# Designing a minibinder against a Lactococcus acetyltransferase

This site on a Lactococcus acetyltransferase consists largely of β-strands, where greasy side chains lie among charged groups and backbone hydrogen-bonding sites. A binder has to cover the nonpolar surface without stranding polar groups that it pulls away from water. All structures here are computed models, and the binding outcomes are predictions drawn from them, not measurements.

Target sequence: MNIKTILAEHQILETERLILRKFEMSDAPDLFEIWSNPDVTEGTGTNPDVQLDQSKDRIANYFIPEALIVWALENKLNGKMIGFVELHINGDQGELGWMLNQKFWGKGFAPEAASAIQELAFHNLNLNIVTASCNIENTKSSRVMEKLGLKKMANTWAFFHNSYHLSAYYAQTKEDYEANYE

Starting binder, 73 residues: MKAKLEVEVSDDGKIRSRMNKNNLYSRLKIPLLAEQIKIVAGNEKKRDEFIESVKEFARGKGIDLTVRFRKRR

Predicted structure:
Amino acid sequence: MNIKTILAEHQILETERLILRKFEMSDAPDLFEIWSNPDVTEGTGTNPDVQLDQSKDRIANYFIPEALIVWALENKLNGKMIGFVELHINGDQGELGWMLNQKFWGKGFAPEAASAIQELAFHNLNLNIVTASCNIENTKSSRVMEKLGLKKMANTWAFFHNSYHLSAYYAQTKEDYEANYE
Amino acid sequence: MKAKLEVEVSDDGKIRSRMNKNNLYSRLKIPLLAEQIKIVAGNEKKRDEFIESVKEFARGKGIDLTVRFRKRR
Repeated sequence: MNIKTILAEHQILETERLILRKFEMSDAPDLFEIWSNPDVTEGTGTNPDVQLDQSKDRIANYFIPEALIVWALENKLNGKMIGFVELHINGDQGELGWMLNQKFWGKGFAPEAASAIQELAFHNLNLNIVTASCNIENTKSSRVMEKLGLKKMANTWAFFHNSYHLSAYYAQTKEDYEANYE
Repeated sequence: MKAKLEVEVSDDGKIRSRMNKNNLYSRLKIPLLAEQIKIVAGNEKKRDEFIESVKEFARGKGIDLTVRFRKRR
């Protein structure tokens, strides 16, 4: 089956506490709360949004057009959009990414959301490798990657804002995922 | 025998590699090396830091990684 067909059949996913769904323009205020926070955007290569319209532009220019590979995280408790998870596919490899509202850090939401996409990647899309990376100092994200069973493979350099930034590069093979899935 | 991954970076910036086992983690390191060497082009300190980190983590996966640079002659 075509990768895009499989993605189109999985645009809505459910976890214990989250609905993973397509972005909507009505998500702009919740996205602005996330993207206006410098503690959240630090190390991502993006600048904080300072106006709501910038967050509307992100939804219109990226999150809606890329709906096959990006999921908004809706909290079942109150309907609030609290973050997103994404999967960038290249050949048989998928790169996970996520961003979570700081108010929801330390409550297990990131690994909950990312594990749903990890399962999609290995089980439904039959990818062979899943990767993720974060700023070397972002211990919260690296711990999420470790909880998912990814292993650190390298320290890597990213170049943005006219300087070099050190990142941690993580990966997991399908075989390792299947050995740990129980 | 341990998996061995040998990587050679030529004067024209092309990467050649050889491995004695087909290991998915070894497969990841060749494109990662190619990308990172391009990103840090001209900065030997950052290049060497990256290479040492990938060698360290390769050893943890049972991969003996060597990287060689060929200069123009």

Substitutions are always in the binder, and target residues are identified as such.

## 1. L32->Y and I39->V

In helix 1, L32 rests on target T156 and Y169, while I39 touches target W157 and hydrogen-bonds through its backbone to target Y164. The variant ranks lower and yields no reliable pose. Tyrosine may crowd its site, or the shorter valine may cover less tryptophan.

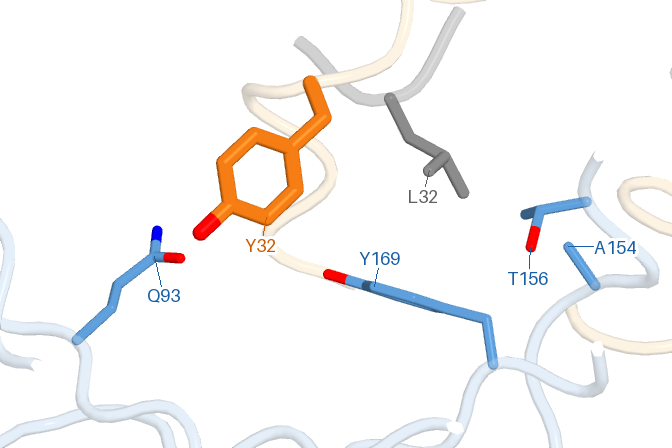
L32->Y is overlaid on the lead's pose near target T156 and Y169, with the old side chain gray, the new one orange and target residues blue. Dashes in these pictures mark polar contacts in a single prediction; the description keeps to bonds found in a majority of the models.

## 2. L24->Q and E49->D

L24 in helix 1 contacts target T173, and E49 in helix 2 lies against target W157. Predicted binding is reduced, and the model cannot place the binder confidently. Either added polarity at 24 or shorter reach at 49 could be responsible.

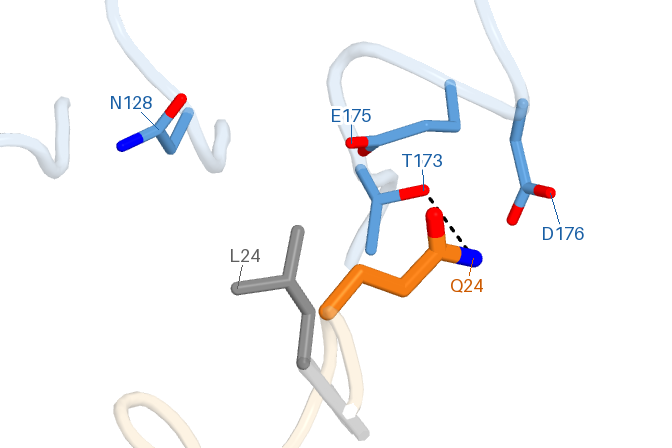
L24->Q is shown with target N128, T173, E175 and D176.

## 3. Q36->E and F50->Y

Q36 in helix 1 touches target T156 and W157 and hydrogen-bonds to the latter's backbone. F50 in helix 2 also meets target T156. The pair is predicted to be strongly deleterious, leaving no dependable pose. Glutamate lacks glutamine's hydrogen-bond donor, and tyrosine adds a hydroxyl that may be hard to bury.

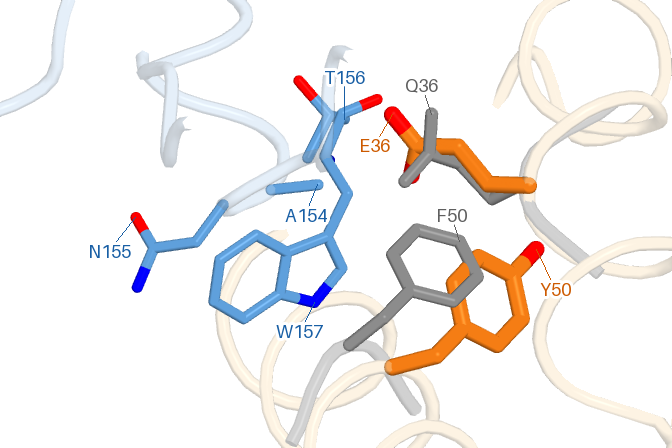
Q36->E and F50->Y are overlaid on the lead's pose beside target A154 through W157.

## 4. K46->Y and F50->I

K46 in helix 2 lies against target W157 and Y164, with a backbone hydrogen bond to the tryptophan. F50 covers target T156. This is a much poorer predicted binder, with an uncertain placement. A rigid ring at 46 or a branched side chain at 50 may fit badly.

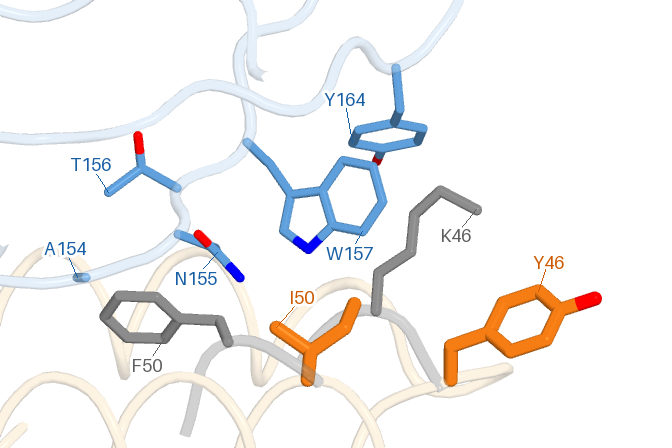
K46->Y and F50->I are overlaid on the lead's pose near target T156, W157 and Y164.

## 5. Y25->H

Y25 in helix 1 contacts target M153 and T173 and hydrogen-bonds to target D176. The substitution is expected to reduce affinity, and no trustworthy pose emerges. Histidine probably cannot match tyrosine's combination of nonpolar surface and reach toward the aspartate.

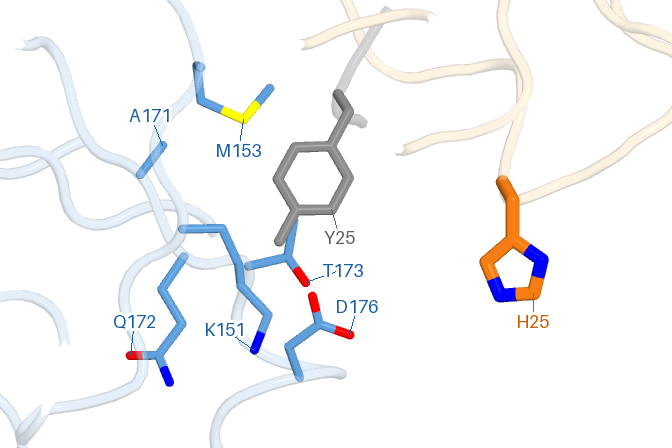
Y25->H is overlaid on the lead's pose near target M153, T173 and D176.

## 6. S10->T and V54->L

S10 in strand 1 has no persistent target contact, and V54 in helix 2 only grazes target M153 and A154. The variant ranks higher and becomes the current lead. Contacts at both positions stay the same, so they do not explain the gain. Leucine's greater helix propensity is one possibility.

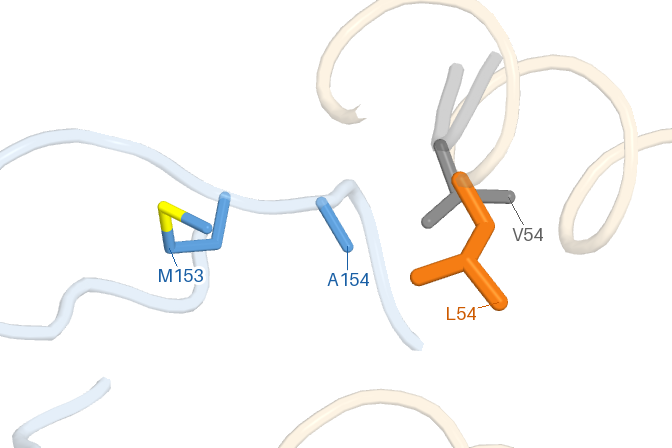
V54->L is shown with target M153 and A154.

## 7. R27->V and K61->N

R27 in helix 1 forms a salt bridge with target D92, and K61 in helix 2 leans on target K151 and M153. Predicted binding is sharply reduced, with no convincing pose. Valine cannot form the salt bridge and asparagine lacks lysine's long aliphatic stem, so either loss could matter.

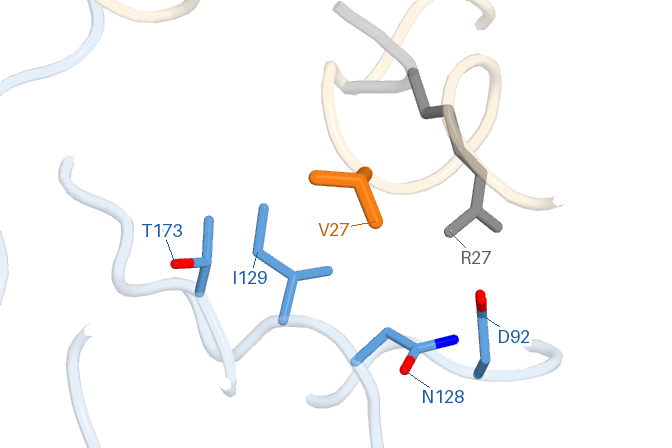
R27->V is shown with target D92, N128, I129 and T173.

## 8. P31->E and R70->K

Neither P31 in helix 1 nor R70 in strand 3 consistently touches the target. The variant ranks far lower and cannot be placed reliably. The contacts offer no explanation, though an effect on the binder's own fold is possible.

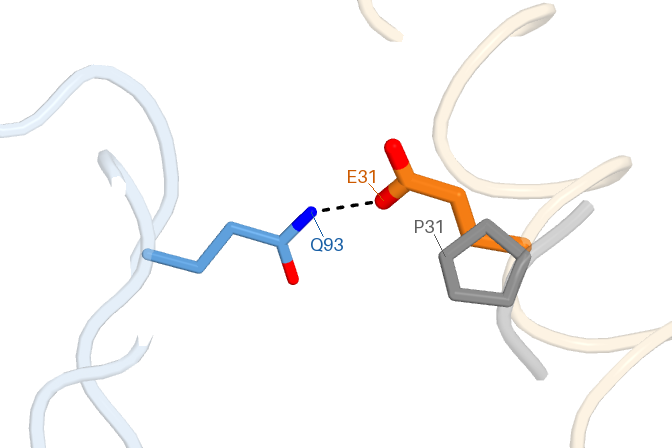
P31->E is shown with target Q93.

## 9. L24->M and K61->I

In the current lead, L24 touches target N128 and T173, while K61 touches target K151 and M153. The combination is predicted to be strongly deleterious, and its pose is unresolved. K61 has now been replaced in two much poorer variants, which hints that it matters, but neither isolates it.

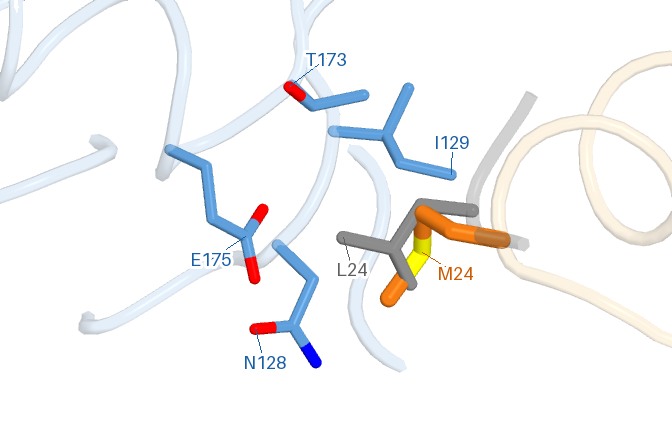
L24->M is shown with target N128, I129, T173 and E175.

## 10. L24->R

Here L24, next to target N128 and T173, changes alone. The result is a much poorer predicted binder. R24 contacts target T173 and E175 and forms a salt bridge with target D176, but the backbone hydrogen bond from binder V40 to target Y164 disappears. The long, charged side chain may shift the binder at a cost the salt bridge cannot repay.

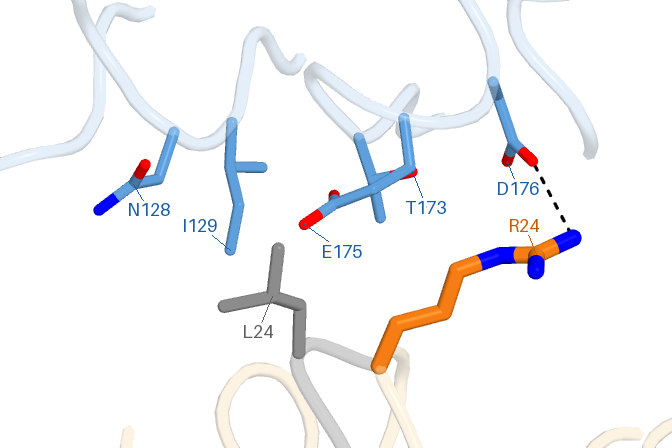
L24->R is shown with target N128, T173, E175 and D176.

## 11. Y25->L and I39->M

Y25 supplies the hydrogen bond to target D176, and I39 sits against target W157. The substitutions are expected to reduce affinity greatly, and no clear pose is found. Leucine lacks the hydroxyl, consistent with the histidine result, although flexible methionine may also suit the tryptophan less well.

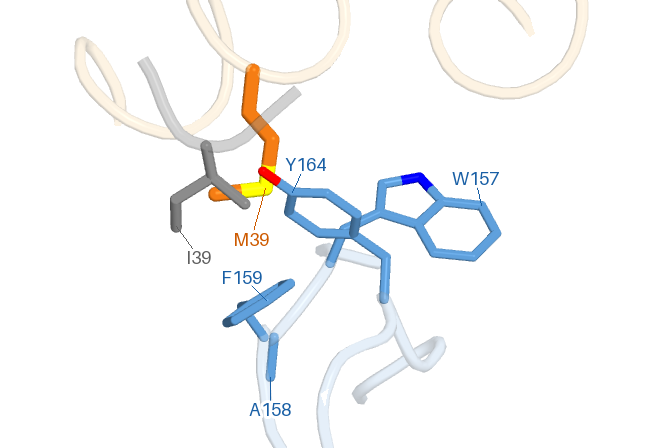
I39->M is shown with target W157, A158, F159 and Y164.

## 12. P31->E and K46->L

P31 has no lasting target contact, while K46 lies on target W157 and Y164. Predicted binding is improved, and both substitutions join the current lead.

E31 hydrogen-bonds to target Q93, and L46 keeps the lysine's contacts, including its backbone hydrogen bond. Binder K29, E49 and F50 pick up contacts with target M153, W157 and A154, respectively. Leucine plausibly suits the aromatic patch because it brings neither a charge nor tyrosine's bulk. P31->E also appeared in variant 8, so its accompanying substitution matters, and neither change here earns sole credit.

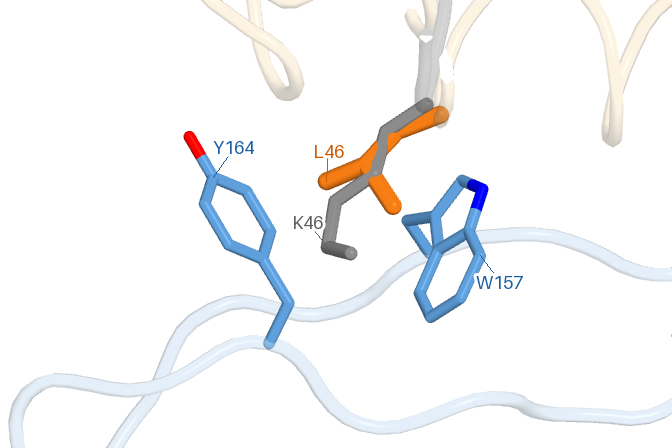
K46->L is shown with target W157 and Y164.

## 13. S53->Q and L54->Y

S53 in helix 2 touches target N155 and hydrogen-bonds to its backbone, while L54 brushes target M153 and A154. The variant ranks far lower. Q53 retains the serine's interactions and Y54 settles against target A154, so the contacts do not account for the drop. The larger side chains may crowd this face of the helix.

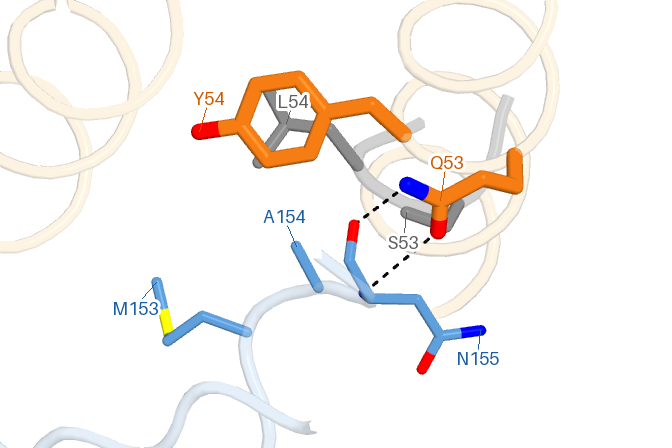
S53->Q and L54->Y are shown with target M153, A154 and N155.

## 14. K29->M

K29 in helix 1 rests against target M153. The substitution is predicted to be beneficial and is carried into the current lead. M29 keeps that contact, and an uncharged chain is probably a better neighbor for the target's methionine.

Elsewhere, binder E49 gains a hydrogen bond to target N155 and contact with target L166, and binder S53 reaches target A154. Binder Q36, V40 and F57 lose, respectively, packing on target W157, a backbone hydrogen bond to target Y164 and contact with target K152.

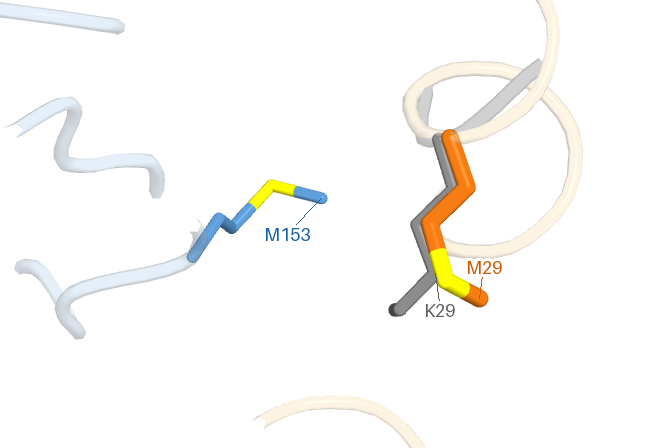
K29->M is shown with target M153.

## 15. Q36->M and F57->V

Q36 touches target T156 and hydrogen-bonds to the backbone of target W157, while F57 in helix 2 covers target M153. Predicted binding is greatly reduced, with no credible pose. Methionine cannot stand in for glutamine's amide, and valine offers far less surface than phenylalanine. Either could be costly.

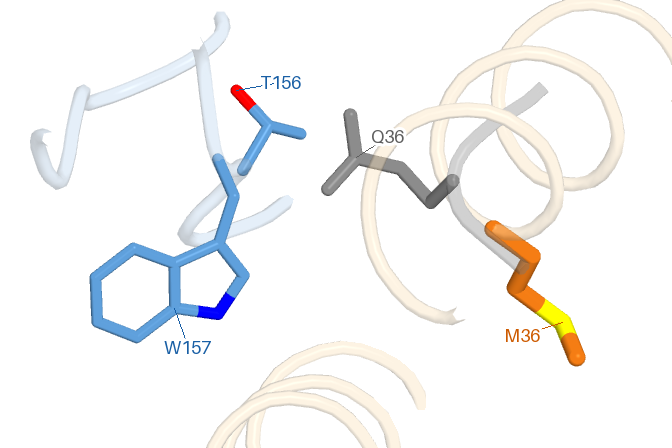
Q36->M is overlaid on the lead's pose beside target T156 and W157.

## 16. L24->H and F57->M

L24 now contacts target I129 and T173, and F57 contacts target M153. This is a poorer predicted binder. H24 meets target N128 and I129, and M57 meets target K152 and M153. Binder L28, Q36 and V40 gain interactions, but E49 and S53 lose those acquired in variant 14. A polar ring at 24 or the missing ring at 57 may reseat the helices.

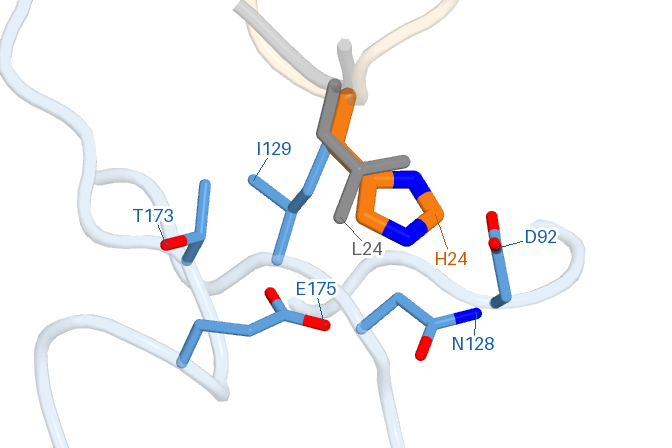
L24->H is shown with target N128, I129 and T173.

## 17. A3->I and L24->P

A3 in strand 1 makes no regular target contact, and L24 touches target I129 and T173. The pair is predicted to be roughly neutral, so the current lead stays. I3 still has no steady contact and P24 keeps only target I129, while binder Y25 and L28 gain target A171 and Y169, respectively. Proline may be tolerated because it is compact and nonpolar.

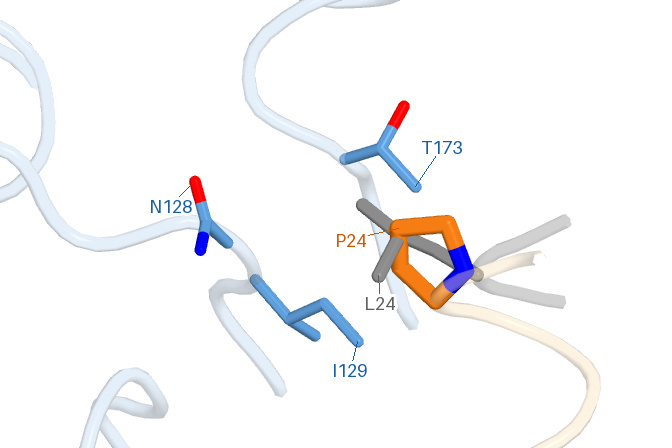
L24->P is shown with target N128, I129 and T173.

## What the predictions favor

The best design is variant 14, which carries S10->T, K29->M, P31->E, K46->L and V54->L. It ranks far higher than the start and has a confidently predicted interface.

Final sequence: MKAKLEVEVTDDGKIRSRMNKNNLYSRLMIELLAEQIKIVAGNEKLRDEFIESLKEFARGKGIDLTVRFRKRR

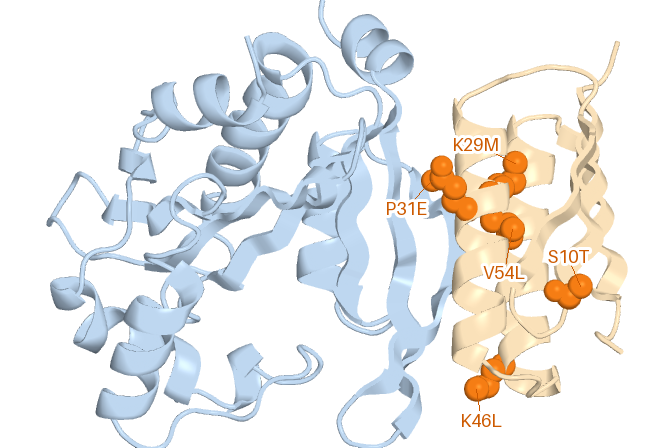
The final complex shows the target in pale blue and the binder in pale orange, with substituted side chains as orange spheres.

The predictions favor nonpolar cover over two patches. Binder L28, M29, L32 and F57 surround target M153, while binder I39, V40 and L46 gather on target W157. Between these patches, binder F50 covers target A154 and T156. Only the preference for methionine over lysine at 29 is shown by a single substitution.

Polar side chains belong where they have partners. Binder Y25 and K61 engage target D176, R27 pairs with target D92, and E31 and E49 hydrogen-bond to target Q93 and N155. Binder Q36 and S53 bond to the target's backbone at W157 and N155.

The clearest substitutions to avoid are arginine at 24, where compact nonpolar residues fare best, and histidine at 25. Paired substitutions also caution against losing the amide at 36, the positive charges at 27 and 61 or the phenylalanines at 50 and 57, and against enlarging 53 and 54 together.